# Reshaping a minibinder for a MarR-type domain

The target is an HTH MarR-type domain-containing protein from Alphaproteobacteria. Its binding site is a largely hydrophobic surface formed by several helices and their neighbouring loops.

Target sequence: MSNGSAFRNAVLSGTFTYTPRPDPVPADLRMSWGLAVLLLALLYSKGKKSNFQKLQFLAHSVRLPEGREEVRGLLAGQYRPSEVSVRVEPSLNRAVSLAYGLKLVKIERGVSVTLTDSGKTTAEAIAKAGDLLEEELKFLREVAPRVTDILMKRVWRLEDLI

Starting binder, 79 residues: SEEEERSEIIATALLFALKLAKKNEDDDEEEEAAAEILRLFASMSLEEAKEAVKELKKNGPKNLKEAKKHVEETVKKMQ

This is the structural model for those sequences.
């Protein structure tokens, strides 16, 4: 190539612009995965009830093995809340909306999410479905009952400062 | 009970959608198809829902848009 970088970049950028979408959306960011995770998180929460802060924390944390182990370490006292990385998962908000429309959850005071009887039965059936969500189920069963509002204040407030 | 059976079918449909979503990584239309499939299963008769699940397993659609089409065709055929 006689005219190196500029020519090569022009050719590559042409190819690049031919692809209208960015990298594929991972399955764990899809509405269907978000719905399953939501139902399982609620199933293992006290009273089959939770709030958006806890649910967002759980949905983010369950996504990858590293996140799951980070949270287990947090609960075991190995980390401070400031050392844990969390992000809001937009797919969870869509999943809550879908679950509400399907009458699997009810939403109170705009922030409290509770399984209905149908939601509980659906969540239990998902939990029995073998190994498709094995790691997510194991994590949520262990962790959901241990996530407290005090912990959420420390995790989310420290992230807001950064 | 009928309520329990319907809830189990919704769970089955959701798990089916998860499997297809992993195969078809980047498509906003696939997410909408998943939502539509679940709404269809929630609104159809229990007999239609059972048949639709059976047909989905038999036909093995490649993506959620195909799965939705099969579900709609099953309901139409049973009417």
């Amino acid at each position: 190539m006689s005219n190196g970088s500029a020519f090569r970049n022009a050719v590559l950028s042409g190819t690049f612009t031919y692809t209208p979408r960015p990298d594929p959306v991972p399955a764990d960011l899809r509405m269907s995965w978000g719905l399953a995770v939501l139902l399982l998180a609620l199933l293992y929460s006290k009273g089959k009830k939770s709030n958006f802060q806890k649910l967002q924390f759980l949905a983010h944390s369950v996504r990858l093995p590293e996140g799951r182990e980070e949270v287990r370490g947090l609960l075991a006292g190995q980390y401070r809340p400031s050392e844990v990385s969390v992000r809001v998962e937009p797919s969870l908000n869509r999943a809550v909306s879908l679950a509400y429309g399907l009458k699997l959850v009810k939403i109170e005071r705009g922030v409290s999410v509770t399984l209905t009887d149908s939601g509980k039965t659906t969540a239990e059936a998902i939990a029995k479905a073998g190994d498709l969500l094995e790691e997510e189920l194991k994590f949520l069963r262990e962790v959901a009952p241990r996530v407290t509002d005090i912990l959420m204040k420390r995790v989310w407030r420290l992230e807001d400062l950064i | 009970s009928e309520e329990e059976e319907r809830s189990e079918i919704i769970a089955t449909a959701l798990l089916f959608a998860l499997k297809l979503a992993k195969k078809n990584e980047d498509d906003d239309e696939e997410e909408e198809a998943a939502a539509e499939i679940l709404r269809l299963f929630a609104s159809m008769s229990l007999e239609e829902a059972k048949e639709a699940v059976k047909e989905l397993k038999k036909n093995g659609p490649k993506n959620l848009k195909e799965a939705k089409k099969h579900v709609e065709e099953t309901v139409k055929k049973m009417q």

The binder's first helix lays L14, L15 and L18 across a patch that includes target S32, L35, I126 and L132. The following loop hydrogen-bonds through its backbone to target R30, and the second helix meets target M31 and L98. All structures and outcomes here come from a prediction model, with no binding measured.

Each candidate mutates the working design, meaning the best so far. Residues belong to the binder unless marked as the target's.

## E31->A

Problem: E31, in the second helix, rests against target R30. Can alanine stand in?

Solution: Predicted binding is reduced. Alanine contacts target L29 instead, and a new hydrogen bond from S7 to target S118 does not make up the difference. The longer, acidic side chain probably suits the arginine's surroundings better.

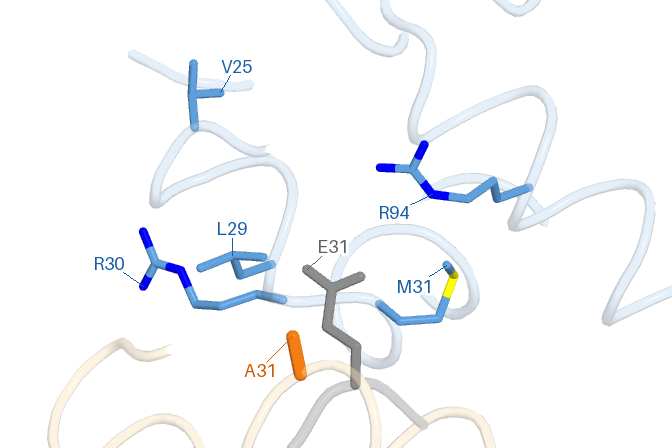
E31->A near target L29 and R30, with the old side chain gray, the new one orange and target residues blue. In every panel, a dashed line is a polar contact in that particular model; the text counts only contacts that most of the models share.

## A11->M

Problem: A11, in the first helix, faces target T122. What does a long methionine do here?

Solution: The candidate underperforms in silico. Methionine adds contact with target A125, and I10 meets target L102, but the binder shifts. A small residue may be needed to seat this helix closely.

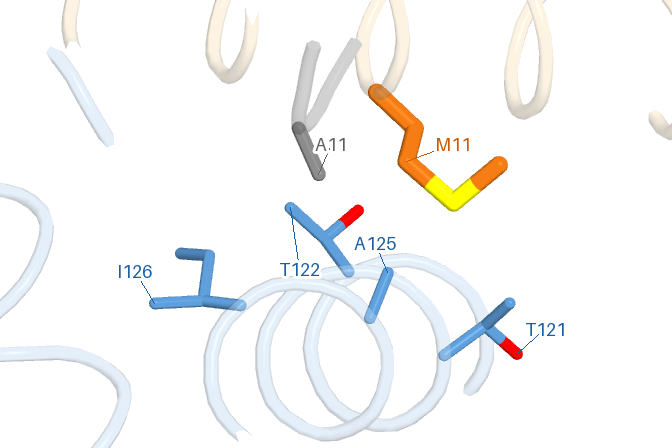
A11->M beside target T122 and A125.

## S7->A

Problem: S7, early in the first helix, touches target T121. What follows from removing its hydroxyl?

Solution: Predicted binding is improved, and S7->A enters the working design. Alanine lies against target S118 and T121, with a backbone hydrogen bond to target T122, while E8 also reaches target T121. A small, helix-favoring residue plausibly fits more snugly.

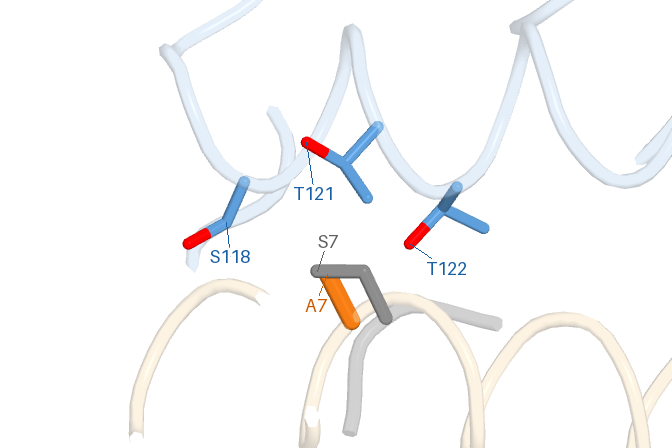
S7->A among target S118, T121 and T122.

## D26->K

Problem: Loop residue D26 has no lasting contact with the target. Does reversing its charge matter?

Solution: Predicted binding is essentially unchanged, so aspartate stays. Lysine only grazes target R30, and D28 gains a salt bridge to that arginine, with no evident net benefit.

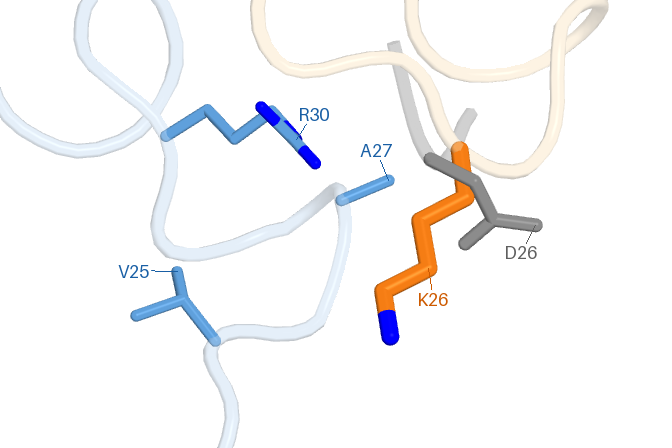
D26->K near target A27 and R30.

## A11->V + L14->F

Problem: A11 faces target T122, while L14 nestles among target S32, L35, A36 and I126. How do larger hydrophobic residues fare?

Solution: By the model, this candidate is far less likely to bind. It cannot be placed reliably on the target, so there are no new contacts to read. Crowding is plausible, but neither mutation can be blamed alone.

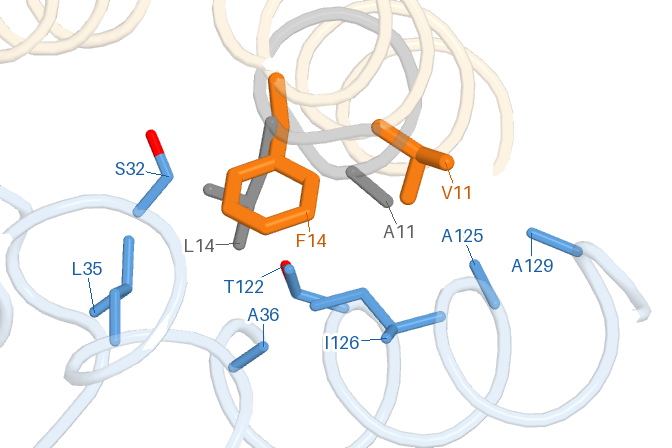
A11->V + L14->F with target S32, L35, T122 and I126.

## K19->F

Problem: K19, in the first helix, leans on target L132. Does phenylalanine suit that leucine?

Solution: The mutation is expected to reduce affinity sharply. The ring makes only glancing contact with target L132. Lysine's flexible carbon chain may fit where a rigid ring cannot, though this hardly explains the size of the loss.

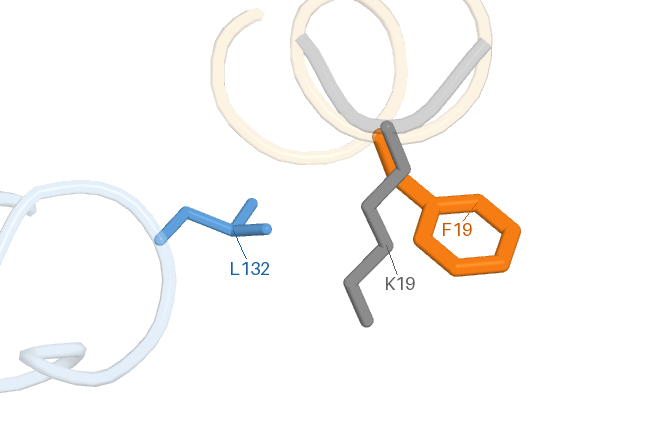
K19->F beside target L132, with the old binder superimposed on the new pose.

## I10->G

Problem: I10, in the first helix, only brushes target L104 and T122. Is its side chain dispensable?

Solution: The glycine candidate is a much poorer predicted binder. G10 skims target L102, while A7 loses its hydrogen bond to target T122, E8 leaves target T121 and L15 leaves target A129. Glycine's flexibility may loosen the helix that positions them all.

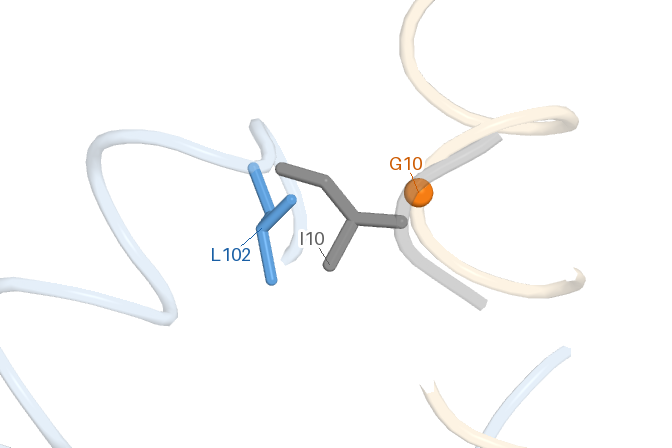
I10->G near target L102, with the old binder overlaid on the new pose.

## L38->K

Problem: L38, in the second helix, presses against target L102. What happens with lysine?

Solution: Predicted binding is greatly reduced. The leucine pairing gives way to a complex with no dependable arrangement, possibly because a charge is costly to bury against this nonpolar surface.

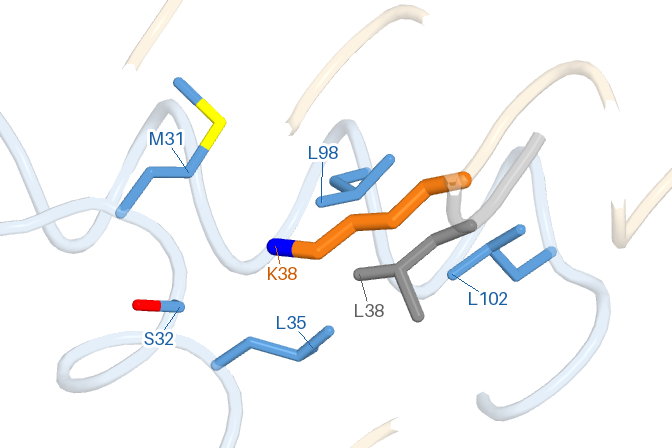
L38->K near target L35, L98 and L102, with the candidate placed on the earlier design's pose.

## E31->V

Problem: In the working design, E31 touches target R30 and hydrogen-bonds to target M31 and S32. How does valine compare?

Solution: It underperforms in silico. Valine still touches target R30, but its side chain cannot form those hydrogen bonds. Elsewhere, A42 gains target L102 and K19 loses target L132. As with alanine, a short nonpolar group seems a poor substitute.

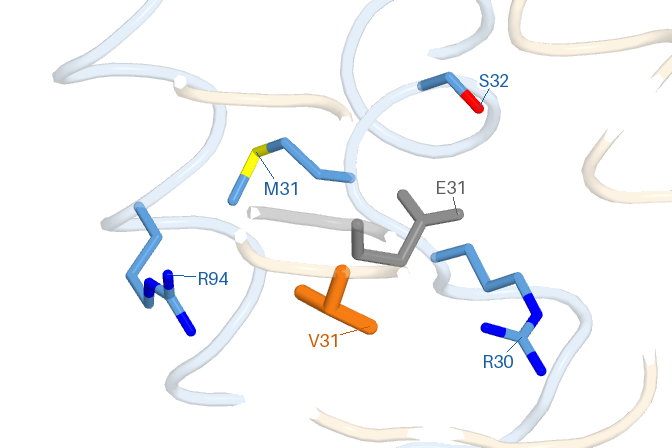
E31->V beside target R30, M31 and S32.

## D26->Q

Problem: What does neutral glutamine do at loop position 26?

Solution: It makes a better predicted binder, and D26->Q joins S7->A in the working design. Where aspartate had no steady partner, glutamine settles against target R30. Since lysine changed little, the gain may require reach without a repelling positive charge.

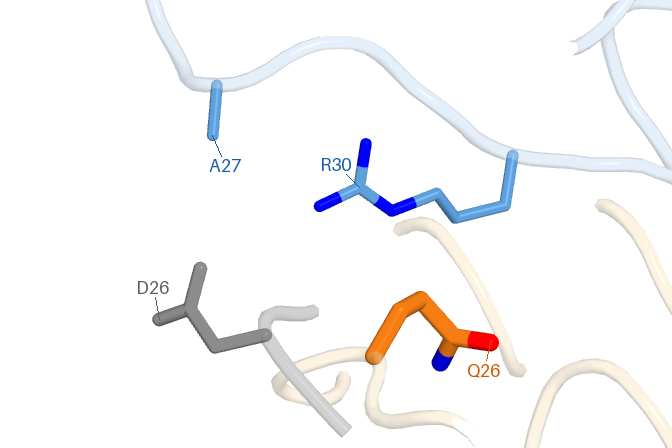
D26->Q near target A27 and R30.

## A34->E

Problem: A34, in the second helix, scarcely reaches target M31. What comes of extending it to glutamate?

Solution: The model finds this candidate less likely to bind. Glutamate contacts target R30, M31 and S32 and hydrogen-bonds to the serine. However, E31 loses its bond to the backbone of target M31, and L38 moves from target L102 to target L98. The added contacts seem to displace more useful ones.

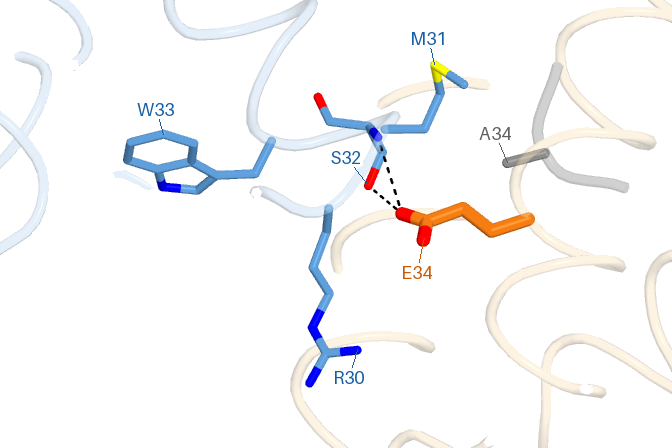
A34->E against target R30, M31 and S32.

## I9->L + L18->V

Problem: In the first helix, I9 has no steady target partner, while L18 meets target S32, W33 and L133. What happens when one is reshaped and the other shortened?

Solution: The pair is expected to enhance affinity, and both mutations are carried forward. L9 remains out of steady contact, while V18 sits against target S32 and L132. Valine may fit more neatly, or leucine may stabilize the helix, but their effects cannot be separated.

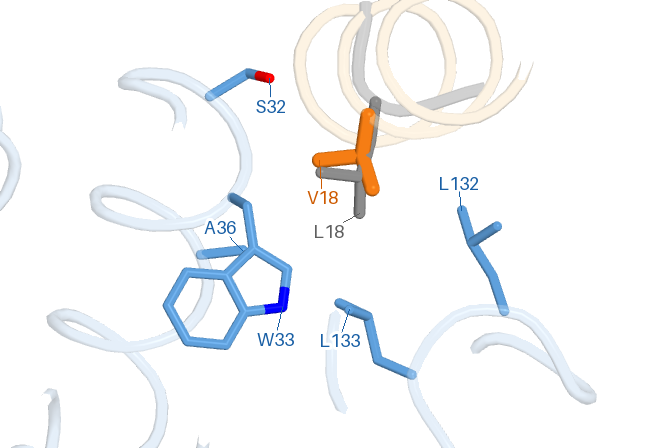
L18->V among target S32, W33, L132 and L133.

## L14->Y

Problem: L14 now contacts target S32, L35 and A36. Does tyrosine, with its ring and hydroxyl, suit this pocket?

Solution: Predicted binding falls steeply. Tyrosine hydrogen-bonds to the backbone of target S32 and A36 and reaches target I126. Yet L15 loses target L132, V18 loses target S32 and A21 loses its bond to target R30. The ring probably wedges the helix away, which would also fit the earlier phenylalanine candidate.

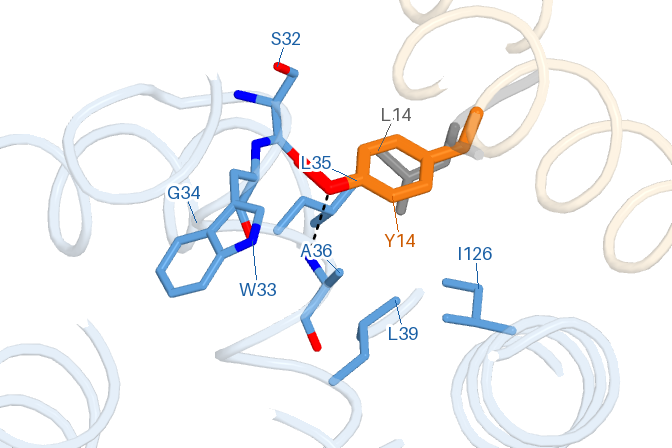
L14->Y among target S32, L35, A36 and I126.

## E4->H

Problem: E4, near the start of the first helix, lightly touches target T121. Does histidine make a difference?

Solution: The two perform about equally in silico, and glutamate is retained. Histidine makes fuller contact with target T121, but this peripheral spot appears to contribute little.

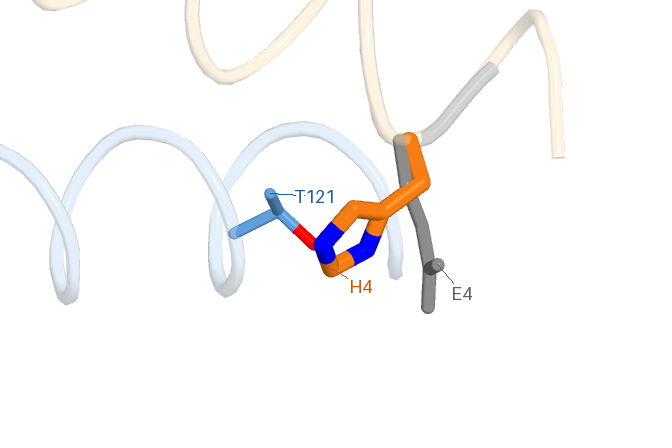
E4->H beside target T121.

## L38->T

Problem: Can small, uncharged threonine take the place of L38 against target L102?

Solution: This is a far poorer predicted binder. Threonine touches both target L98 and L102, but A35 loses its contact with target L98. As with lysine, polarity may be unwelcome on this leucine patch.

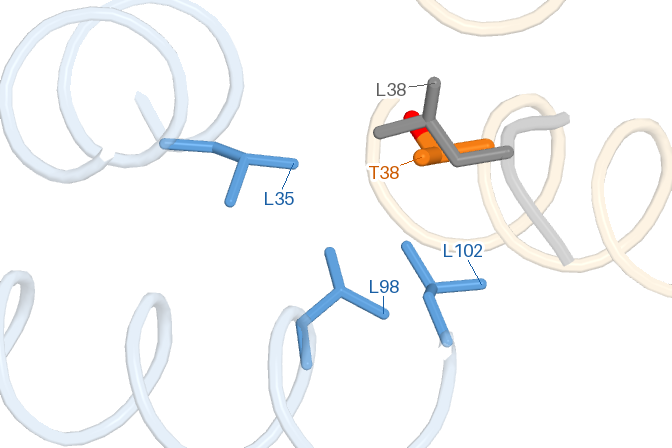
L38->T near target L35, L98 and L102.

## R39->H

Problem: R39, in the second helix, lies along target L98. What changes with histidine?

Solution: Predicted binding stays about level, so arginine remains. Histidine contacts target L98 and L102, while A35 loses target L98 and A21 loses its hydrogen bond to target R30. Gains and losses may cancel.

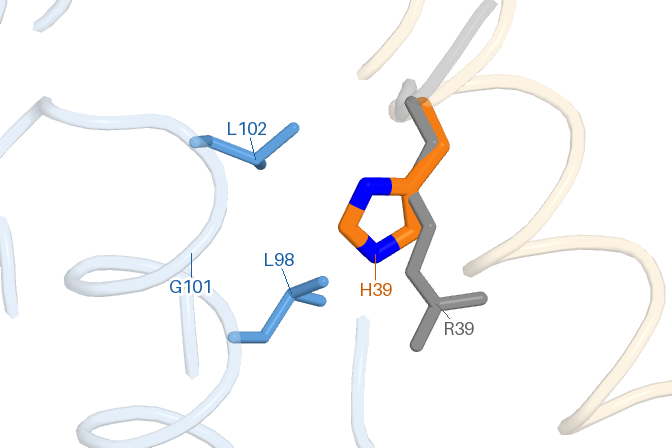
R39->H beside target L98, G101 and L102.

## A17->L + L38->Q

Problem: A17, in the first helix, just brushes target S32, and L38 rests on target L102. How do leucine and glutamine fare in their places?

Solution: The candidate underperforms badly in silico. L17 still only brushes target S32, while Q38 turns toward target M31 and L98. I10 and A42 pick up target L102, but A35 and R39 lose target L98, and A21 loses its bond to target R30. A polar residue at position 38 is again a suspect, although A17->L may contribute.

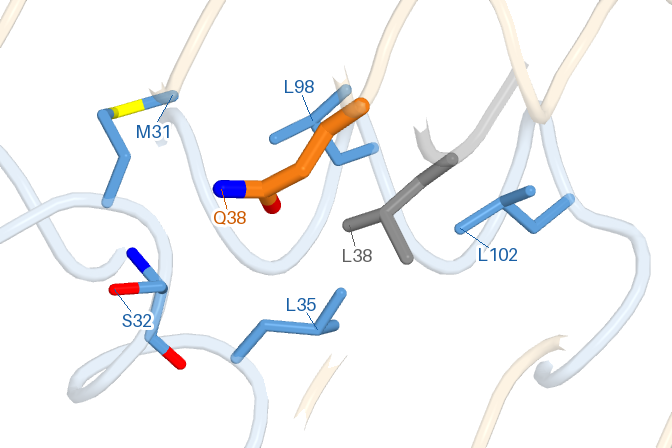
L38->Q among target M31, L98 and L102.

## The final design

The best design carries S7->A + I9->L + L18->V + D26->Q. It is a far better predicted binder than the start, and its interface is modelled with confidence.

Final sequence: SEEEERAELIATALLFAVKLAKKNEQDDEEEEAAAEILRLFASMSLEEAKEAVKELKKNGPKNLKEAKKHVEETVKKMQ

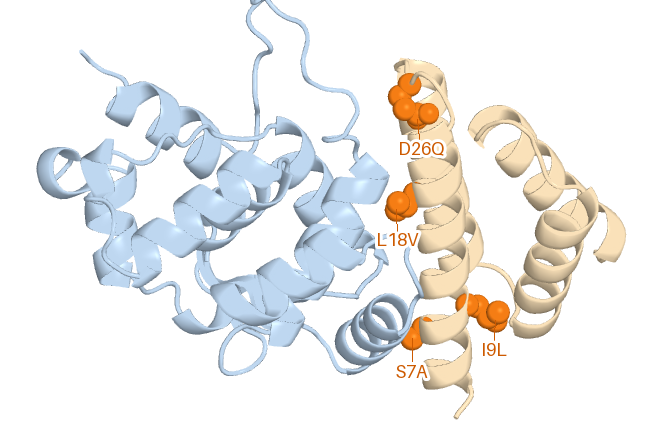
The final complex, with the target pale blue, the binder pale orange and side chains that differ from the start as orange spheres.

## What this target wants

Along the first helix, the predictions favor a close fit: alanines at positions 7 and 11 near target T122, leucine at 14 against target S32, L35 and A36, and L15, V18 and K19 around target L132. Valine at 18 is supported only together with leucine at 9.

Around target R30, they favor backbone hydrogen bonds from A21 and N24, a neutral glutamine at 26, and glutamate at 31, which also bonds to the backbone of target M31. Further along the second helix, they favor leucine at 38 against target L102, with A35 and R39 covering target L98.

The predictions argue against extra bulk at 11, aromatic rings at 14 or 19, glycine at 10, short nonpolar residues at 31, glutamate at 34 and polar residues at 38. A new contact here is best judged by what it displaces elsewhere in the interface.